Side-chain swaps in a minibinder against a TipAS antibiotic-recognition domain

The target, a bacterial TipAS antibiotic-recognition domain-containing protein: MLSLEGRDMMTAEATNDAEARVKAASTHLYEAMTHHFGPLDLGAHQPIVRAISEYAQRNREHDDAGIQQASAHVYEALSRHFGPLDLAANDPLVKALAEYGDACRAAGLKA

The starting binder, 84 residues long: MSEKEKKLLKLLELADEFLSFRGSDIKKHPEKFSKKDINMTQFIAVAMFIIAFMYVKKTNNPELKAMGKKVMAKALKLMDLLSQ

The site is largely helical and hydrophobic. Binder helix 1 runs from target Ala88 past Val94, Leu97 and Tyr100 to the C-terminal tail. Helix 2 meets target Tyr30, Met33 and Phe37, the loop carrying Leu40 and Leu42, and a patch around Tyr75 and Leu78. Helix 3 rests against target Tyr55 and Ala56, and the target's Lys23, Arg60 and Arg105 pair with acidic binder residues.

Every structure and binding outcome here is computed, not measured. Each design is made from, and compared with, the best one so far, called the template.

1. Swapping binder alanine 15 to leucine is predicted to weaken binding. In the template, this helix 1 alanine only grazes target Leu97. The leucine version cannot be placed reliably on the target, so its contacts are unknown, but there may be too little room for a larger side chain.

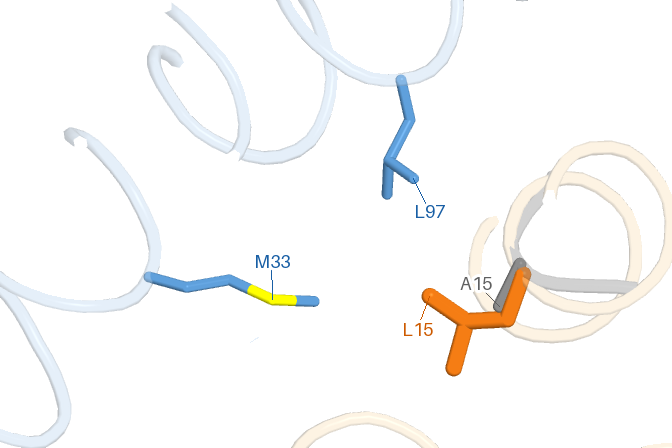
Alanine 15 to leucine near target Met33 and Leu97, with the old side chain gray, the new one orange and target residues blue. Dashes in these pictures mark polar contacts in a single prediction; the description keeps to bonds found in a majority of the models.

2. Changing aspartate 25 to tyrosine leaves predicted binding about the same. The aspartate lies against target Leu109, and the ring keeps that contact while reaching target Val22. Nearby contacts reshuffle, with binder Arg22 losing its hydrogen bond to target Ser26, so gains and losses may cancel. The template keeps Asp25.

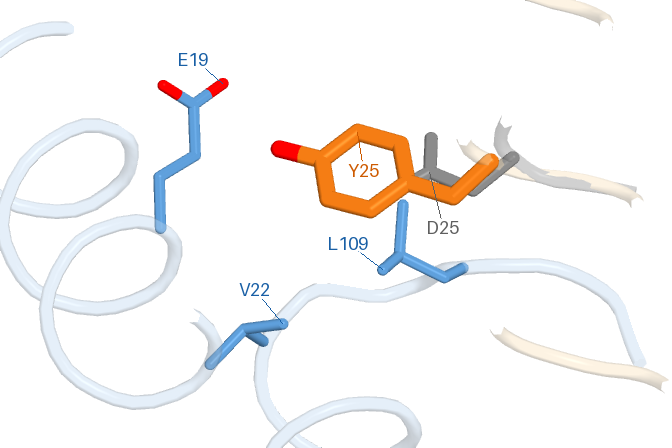
Aspartate 25 to tyrosine, with target Glu19, Val22 and Leu109.

3. Leucine 11 to arginine is predicted to destabilize the complex. The leucine seats helix 1 against target Leu93 and Val94, and no dependable arrangement emerges for the arginine. Those hydrocarbon neighbors probably offer a charged group nothing in return for the water it must shed.

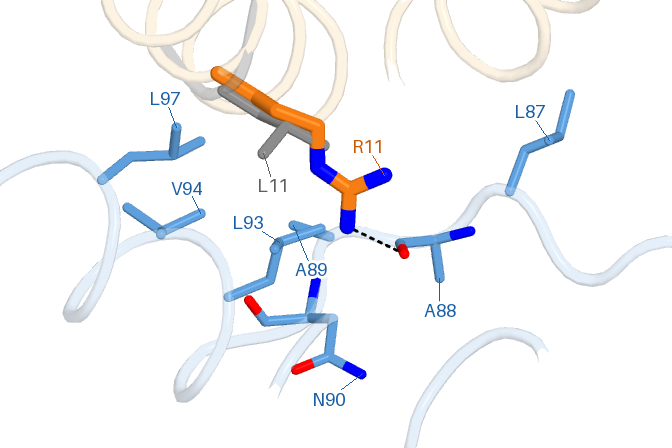
Leucine 11 to arginine beside target Asn90, Leu93 and Val94.

4. With isoleucine 44 changed to arginine, binding is predicted to weaken sharply. This helix 2 isoleucine sits against target Leu29 and Tyr30, in the middle of the interface. The variant's position is too uncertain to read, but burying a long, charged side chain there is a likely cause.

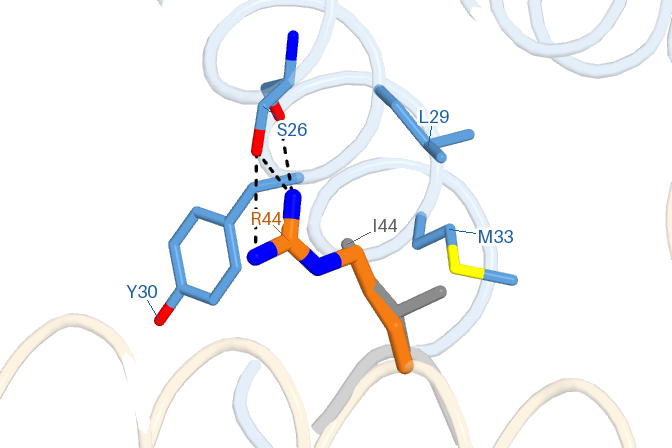
Isoleucine 44 to arginine among target Ser26, Leu29, Tyr30 and Met33.

5. Two swaps together, glutamate 17 to alanine and aspartate 80 to serine, are predicted to destabilize the complex. Binder Glu17 on helix 1 forms a salt bridge with target Arg105, as Asp80 on helix 3 does with target Arg60. Neither replacement carries a charge. The design yields no trustworthy bound structure, and the loss cannot be assigned to either swap alone.

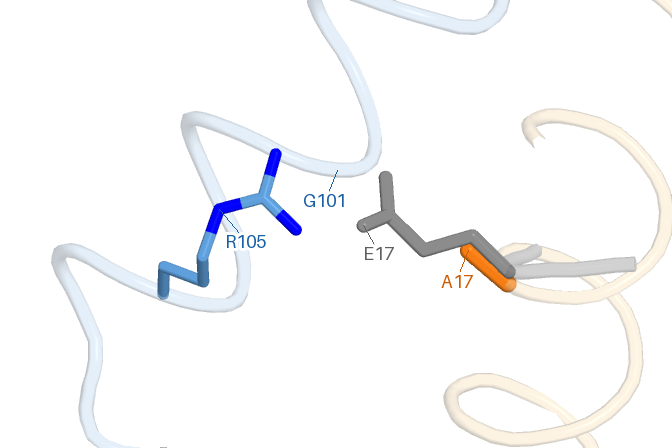
Glutamate 17 to alanine, with target Gly101 and Arg105.

6. Phenylalanine 43 to glutamate is predicted to destabilize the complex severely. From helix 2, the ring touches target Tyr30, Met33, Thr34, Leu40 and Leu42. The prediction settles on no clear placement for the glutamate version. Losing the ring, adding a charge to a mostly nonpolar recess, or both could be responsible.

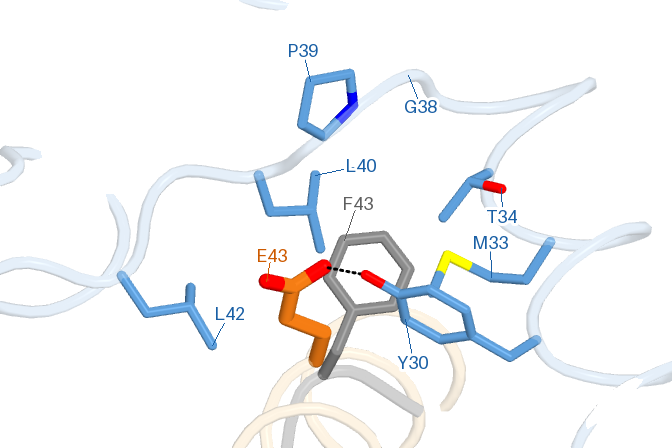
Phenylalanine 43 to glutamate amid target Tyr30, Met33, Thr34, Leu40 and Leu42.

7. Swapping phenylalanine 18 to threonine is predicted to weaken binding. The ring extends from helix 1 to target Leu29 and Tyr100, which lie on different helices. The new contacts cannot be read with confidence, though threonine is probably too short to span that gap.

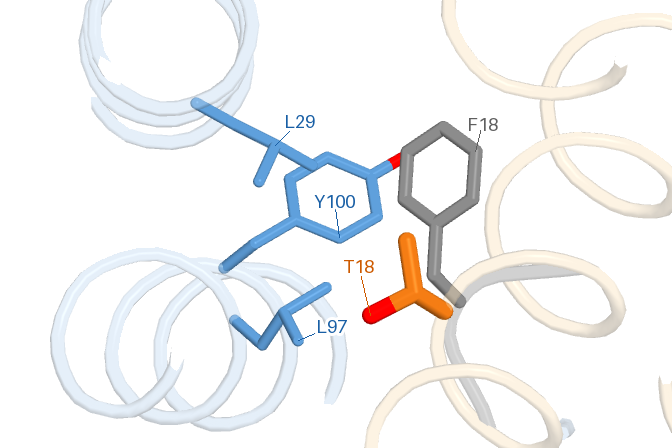
Phenylalanine 18 to threonine near target Leu29, Leu97 and Tyr100.

8. Methionine 54 to isoleucine is predicted to destabilize the complex. Late in helix 2, the methionine lies against target Tyr75, Leu78 and Leu85. There is no reliable model of the bound variant. Since both residues are hydrophobic, shape is the likelier issue: isoleucine branches close to the backbone and lacks methionine's flexible reach.

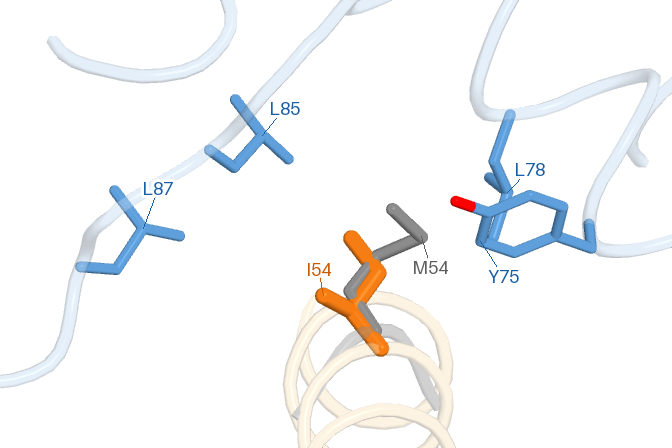
Methionine 54 to isoleucine, with target Tyr75, Leu78, Leu85 and Leu87.

9. Changing phenylalanine 43 to glutamine is predicted to strengthen binding greatly. Glutamine gives up the ring's contacts with target Met33, Thr34 and Leu42, stays against Tyr30 and Leu40, and reaches Asp41. It also hydrogen bonds to target Tyr30 and the backbone of Leu40. Glutamate is nearly the same size, so its poor showing probably reflects its charge and inability to donate a hydrogen bond more than the missing ring. This design becomes the template.

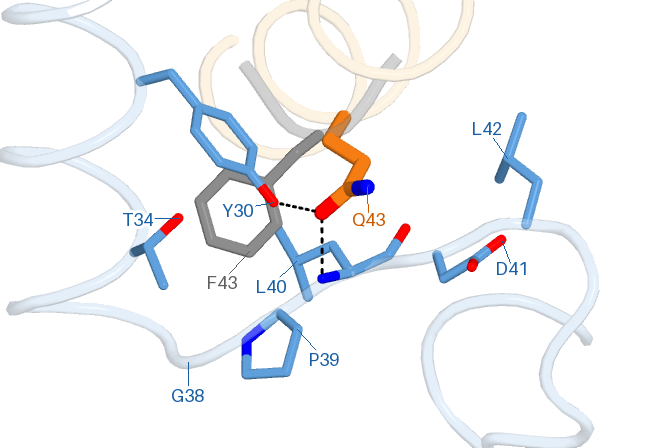
Phenylalanine 43 to glutamine beside target Tyr30, Leu40, Asp41 and Leu42.

10. On the new template, alanine 15 to leucine is predicted to weaken binding markedly. Leucine makes fuller contact with target Leu97 than alanine does, but binder Lys4 loses a salt bridge to target Asp86, and binder Lys7 and Leu8 leave target Ala88. The extra bulk may lever the start of helix 1 away, which would also fit design 1.

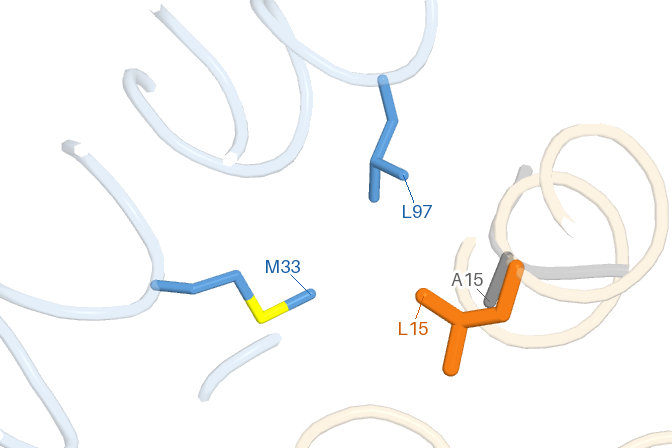
Alanine 15 to leucine, with target Met33 and Leu97.

11. Shortening glutamate 17 to aspartate is predicted to destabilize the complex. The salt bridge to target Arg105 survives, yet binder Lys4, Lys7 and Leu8 again lose their hold on target Asp86 and Ala88. Aspartate suits a helix less well, and keeping the bridge with a shorter side chain may pull helix 1 out of position.

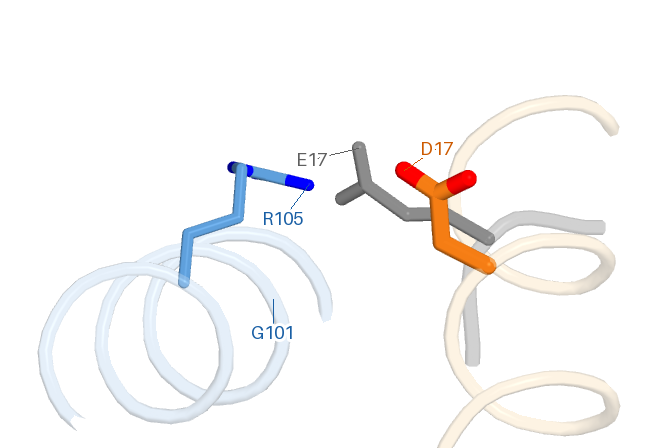
Glutamate 17 to aspartate near target Gly101 and Arg105.

12. Phenylalanine 18 to tyrosine, combined with alanine 47 to tyrosine, is predicted to stabilize the complex. Binder Tyr18 keeps target Leu29 and Tyr100 and adds Leu97. On helix 2, Tyr47 retains alanine's contacts with target Met33 and Phe37, extends to Leu40 and Phe82, and hydrogen bonds to the backbone of Gly38. Better filling of the site seems to outweigh a few losses, including binder Arg22's hydrogen bond to target Tyr100, although neither swap is tested alone. Both enter the template.

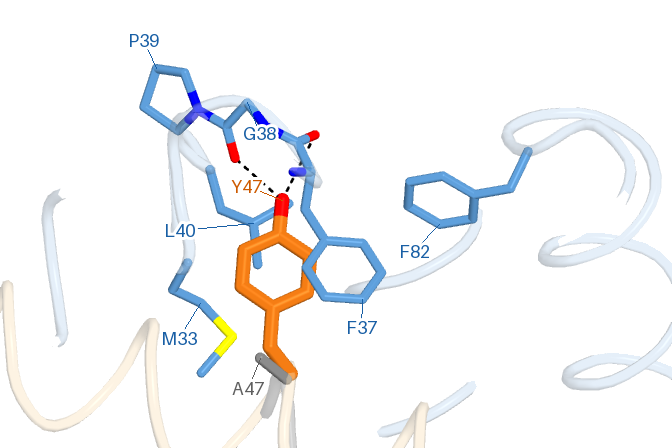
Alanine 47 to tyrosine among target Met33, Phe37, Gly38, Leu40 and Phe82.

13. When phenylalanine 53 goes to leucine, binding is predicted to weaken substantially. The helix 2 ring covers target Ser71, Val74, Tyr75 and Leu78, whereas leucine reaches only Ser71 and Val74. Binder Asp80 also loses its salt bridge to target Arg60. This patch appears to need the breadth of an aromatic ring.

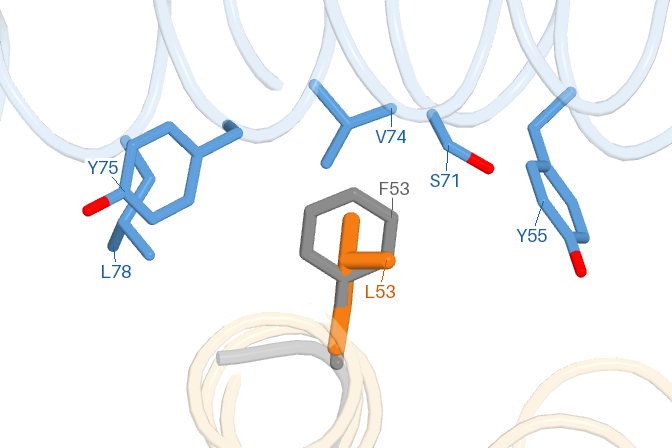
Phenylalanine 53 to leucine, with target Ser71, Val74, Tyr75 and Leu78.

14. Swapping the binder's tyrosine 55 to isoleucine is predicted to strengthen binding. This helix 2 position stays against target Leu87 but loses its hydrogen bond to that residue's backbone. Meanwhile binder Lys7 gains a backbone hydrogen bond with target Asn90 and a salt bridge with Asp91, and binder Leu8 meets target Leu87. The smaller side chain may let helix 1 settle closer. Although binder Gln43 loses its hold on target Leu40, this design becomes the template.

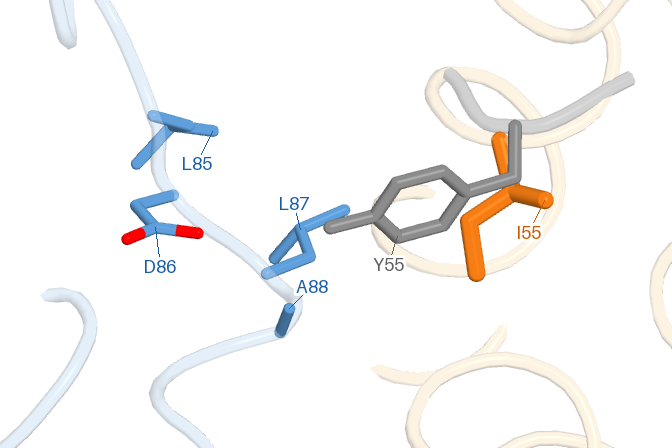
Binder tyrosine 55 to isoleucine beside target Leu85, Asp86, Leu87 and Ala88.

15. Arginine 22 to threonine, together with phenylalanine 49 to leucine, leaves the predicted stability of the complex essentially unchanged. On helix 1, threonine replaces arginine's hydrogen bond to target Ser26 with one to Tyr100. On helix 2, leucine keeps target Tyr55 but loses Ile52, while binder Phe53 gains contact with that tyrosine. The swaps may each be harmless or may offset one another, and neither is kept.

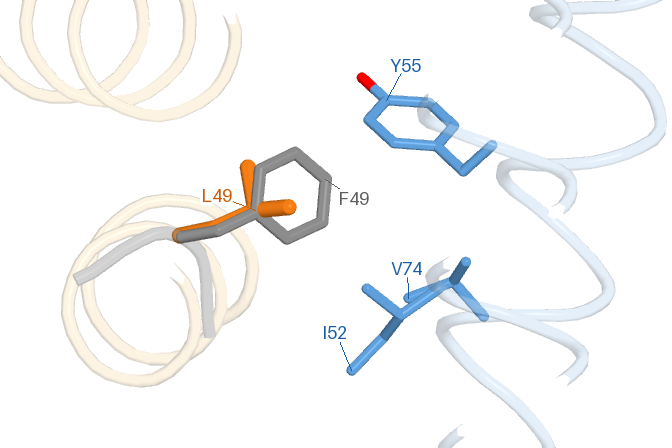
Phenylalanine 49 to leucine near target Ile52, Tyr55 and Val74.

16. Methionine 40 to serine makes little difference to predicted binding. Early in helix 2, the methionine touches target Ser26 and Tyr30, and serine retains only Tyr30. The long side chain apparently contributes little, and the template stays as it is.

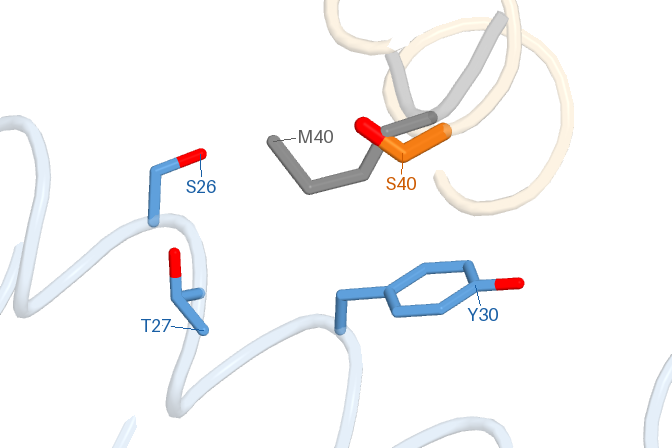
Methionine 40 to serine, with target Ser26, Thr27 and Tyr30.

17. With glutamate 17 changed to isoleucine, predicted binding holds about level. The salt bridge to target Arg105 disappears, and isoleucine merely brushes that residue and Gly101. The bridge therefore looks dispensable. Design 11 may instead reflect a shifted helix, and design 5 may owe something to losing binder Asp80, though that is untested. The template keeps Glu17.

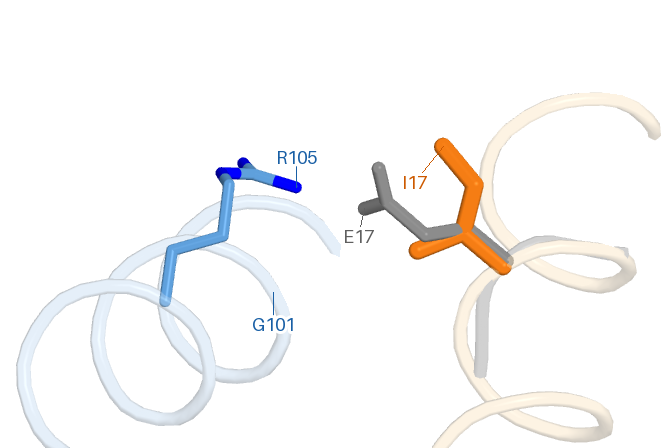
Glutamate 17 to isoleucine beside target Gly101 and Arg105.

The best overall is design 14, which carries phenylalanine 18 to tyrosine, phenylalanine 43 to glutamine, alanine 47 to tyrosine and tyrosine 55 to isoleucine. Its interface is modelled with confidence, and it is predicted to bind far more strongly than the starting binder.

Its sequence: MSEKEKKLLKLLELADEYLSFRGSDIKKHPEKFSKKDINMTQQIAVYMFIIAFMIVKKTNNPELKAMGKKVMAKALKLMDLLSQ

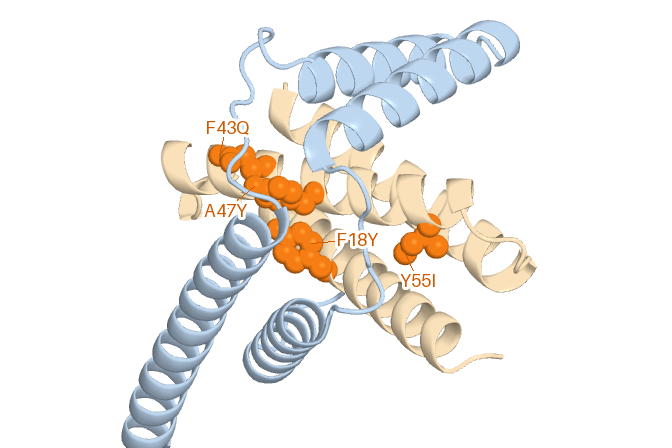
The whole final complex, with the target pale blue, the binder pale orange and side chains that differ from the start as orange spheres.

The predictions favor a binder whose first two helices present a closely fitted hydrophobic face. On helix 1, that means leucine at 11 against target Val94, a small residue at 15, and an aromatic ring at 18 between target Leu29 and Tyr100. On helix 2, it means isoleucine at 44 against target Leu29 and Tyr30, with a broad ring at 53 and a flexible methionine at 54 over target Tyr75 and Leu78.

Near target Tyr30 and the Gly38 to Leu42 loop, they favor neutral side chains that can hydrogen bond: glutamine at binder position 43, and tyrosine at 47, at least alongside tyrosine at 18. At binder position 55, isoleucine is preferred to tyrosine beside target Leu87. Binder positions 25 and 40, and 22 and 49 as a pair, tolerate the swaps tried, while 17 accepts glutamate or isoleucine.

The predictions argue against arginine at 11 or 44, glutamate at 43, aspartate at 17, extra bulk at 15, trimming the rings at 18 or 53, and removing the acids at 17 and 80 together. They also suggest checking the whole interface after each swap, since a contact gained or kept locally can come at the expense of helix 1's hold around target Ala88.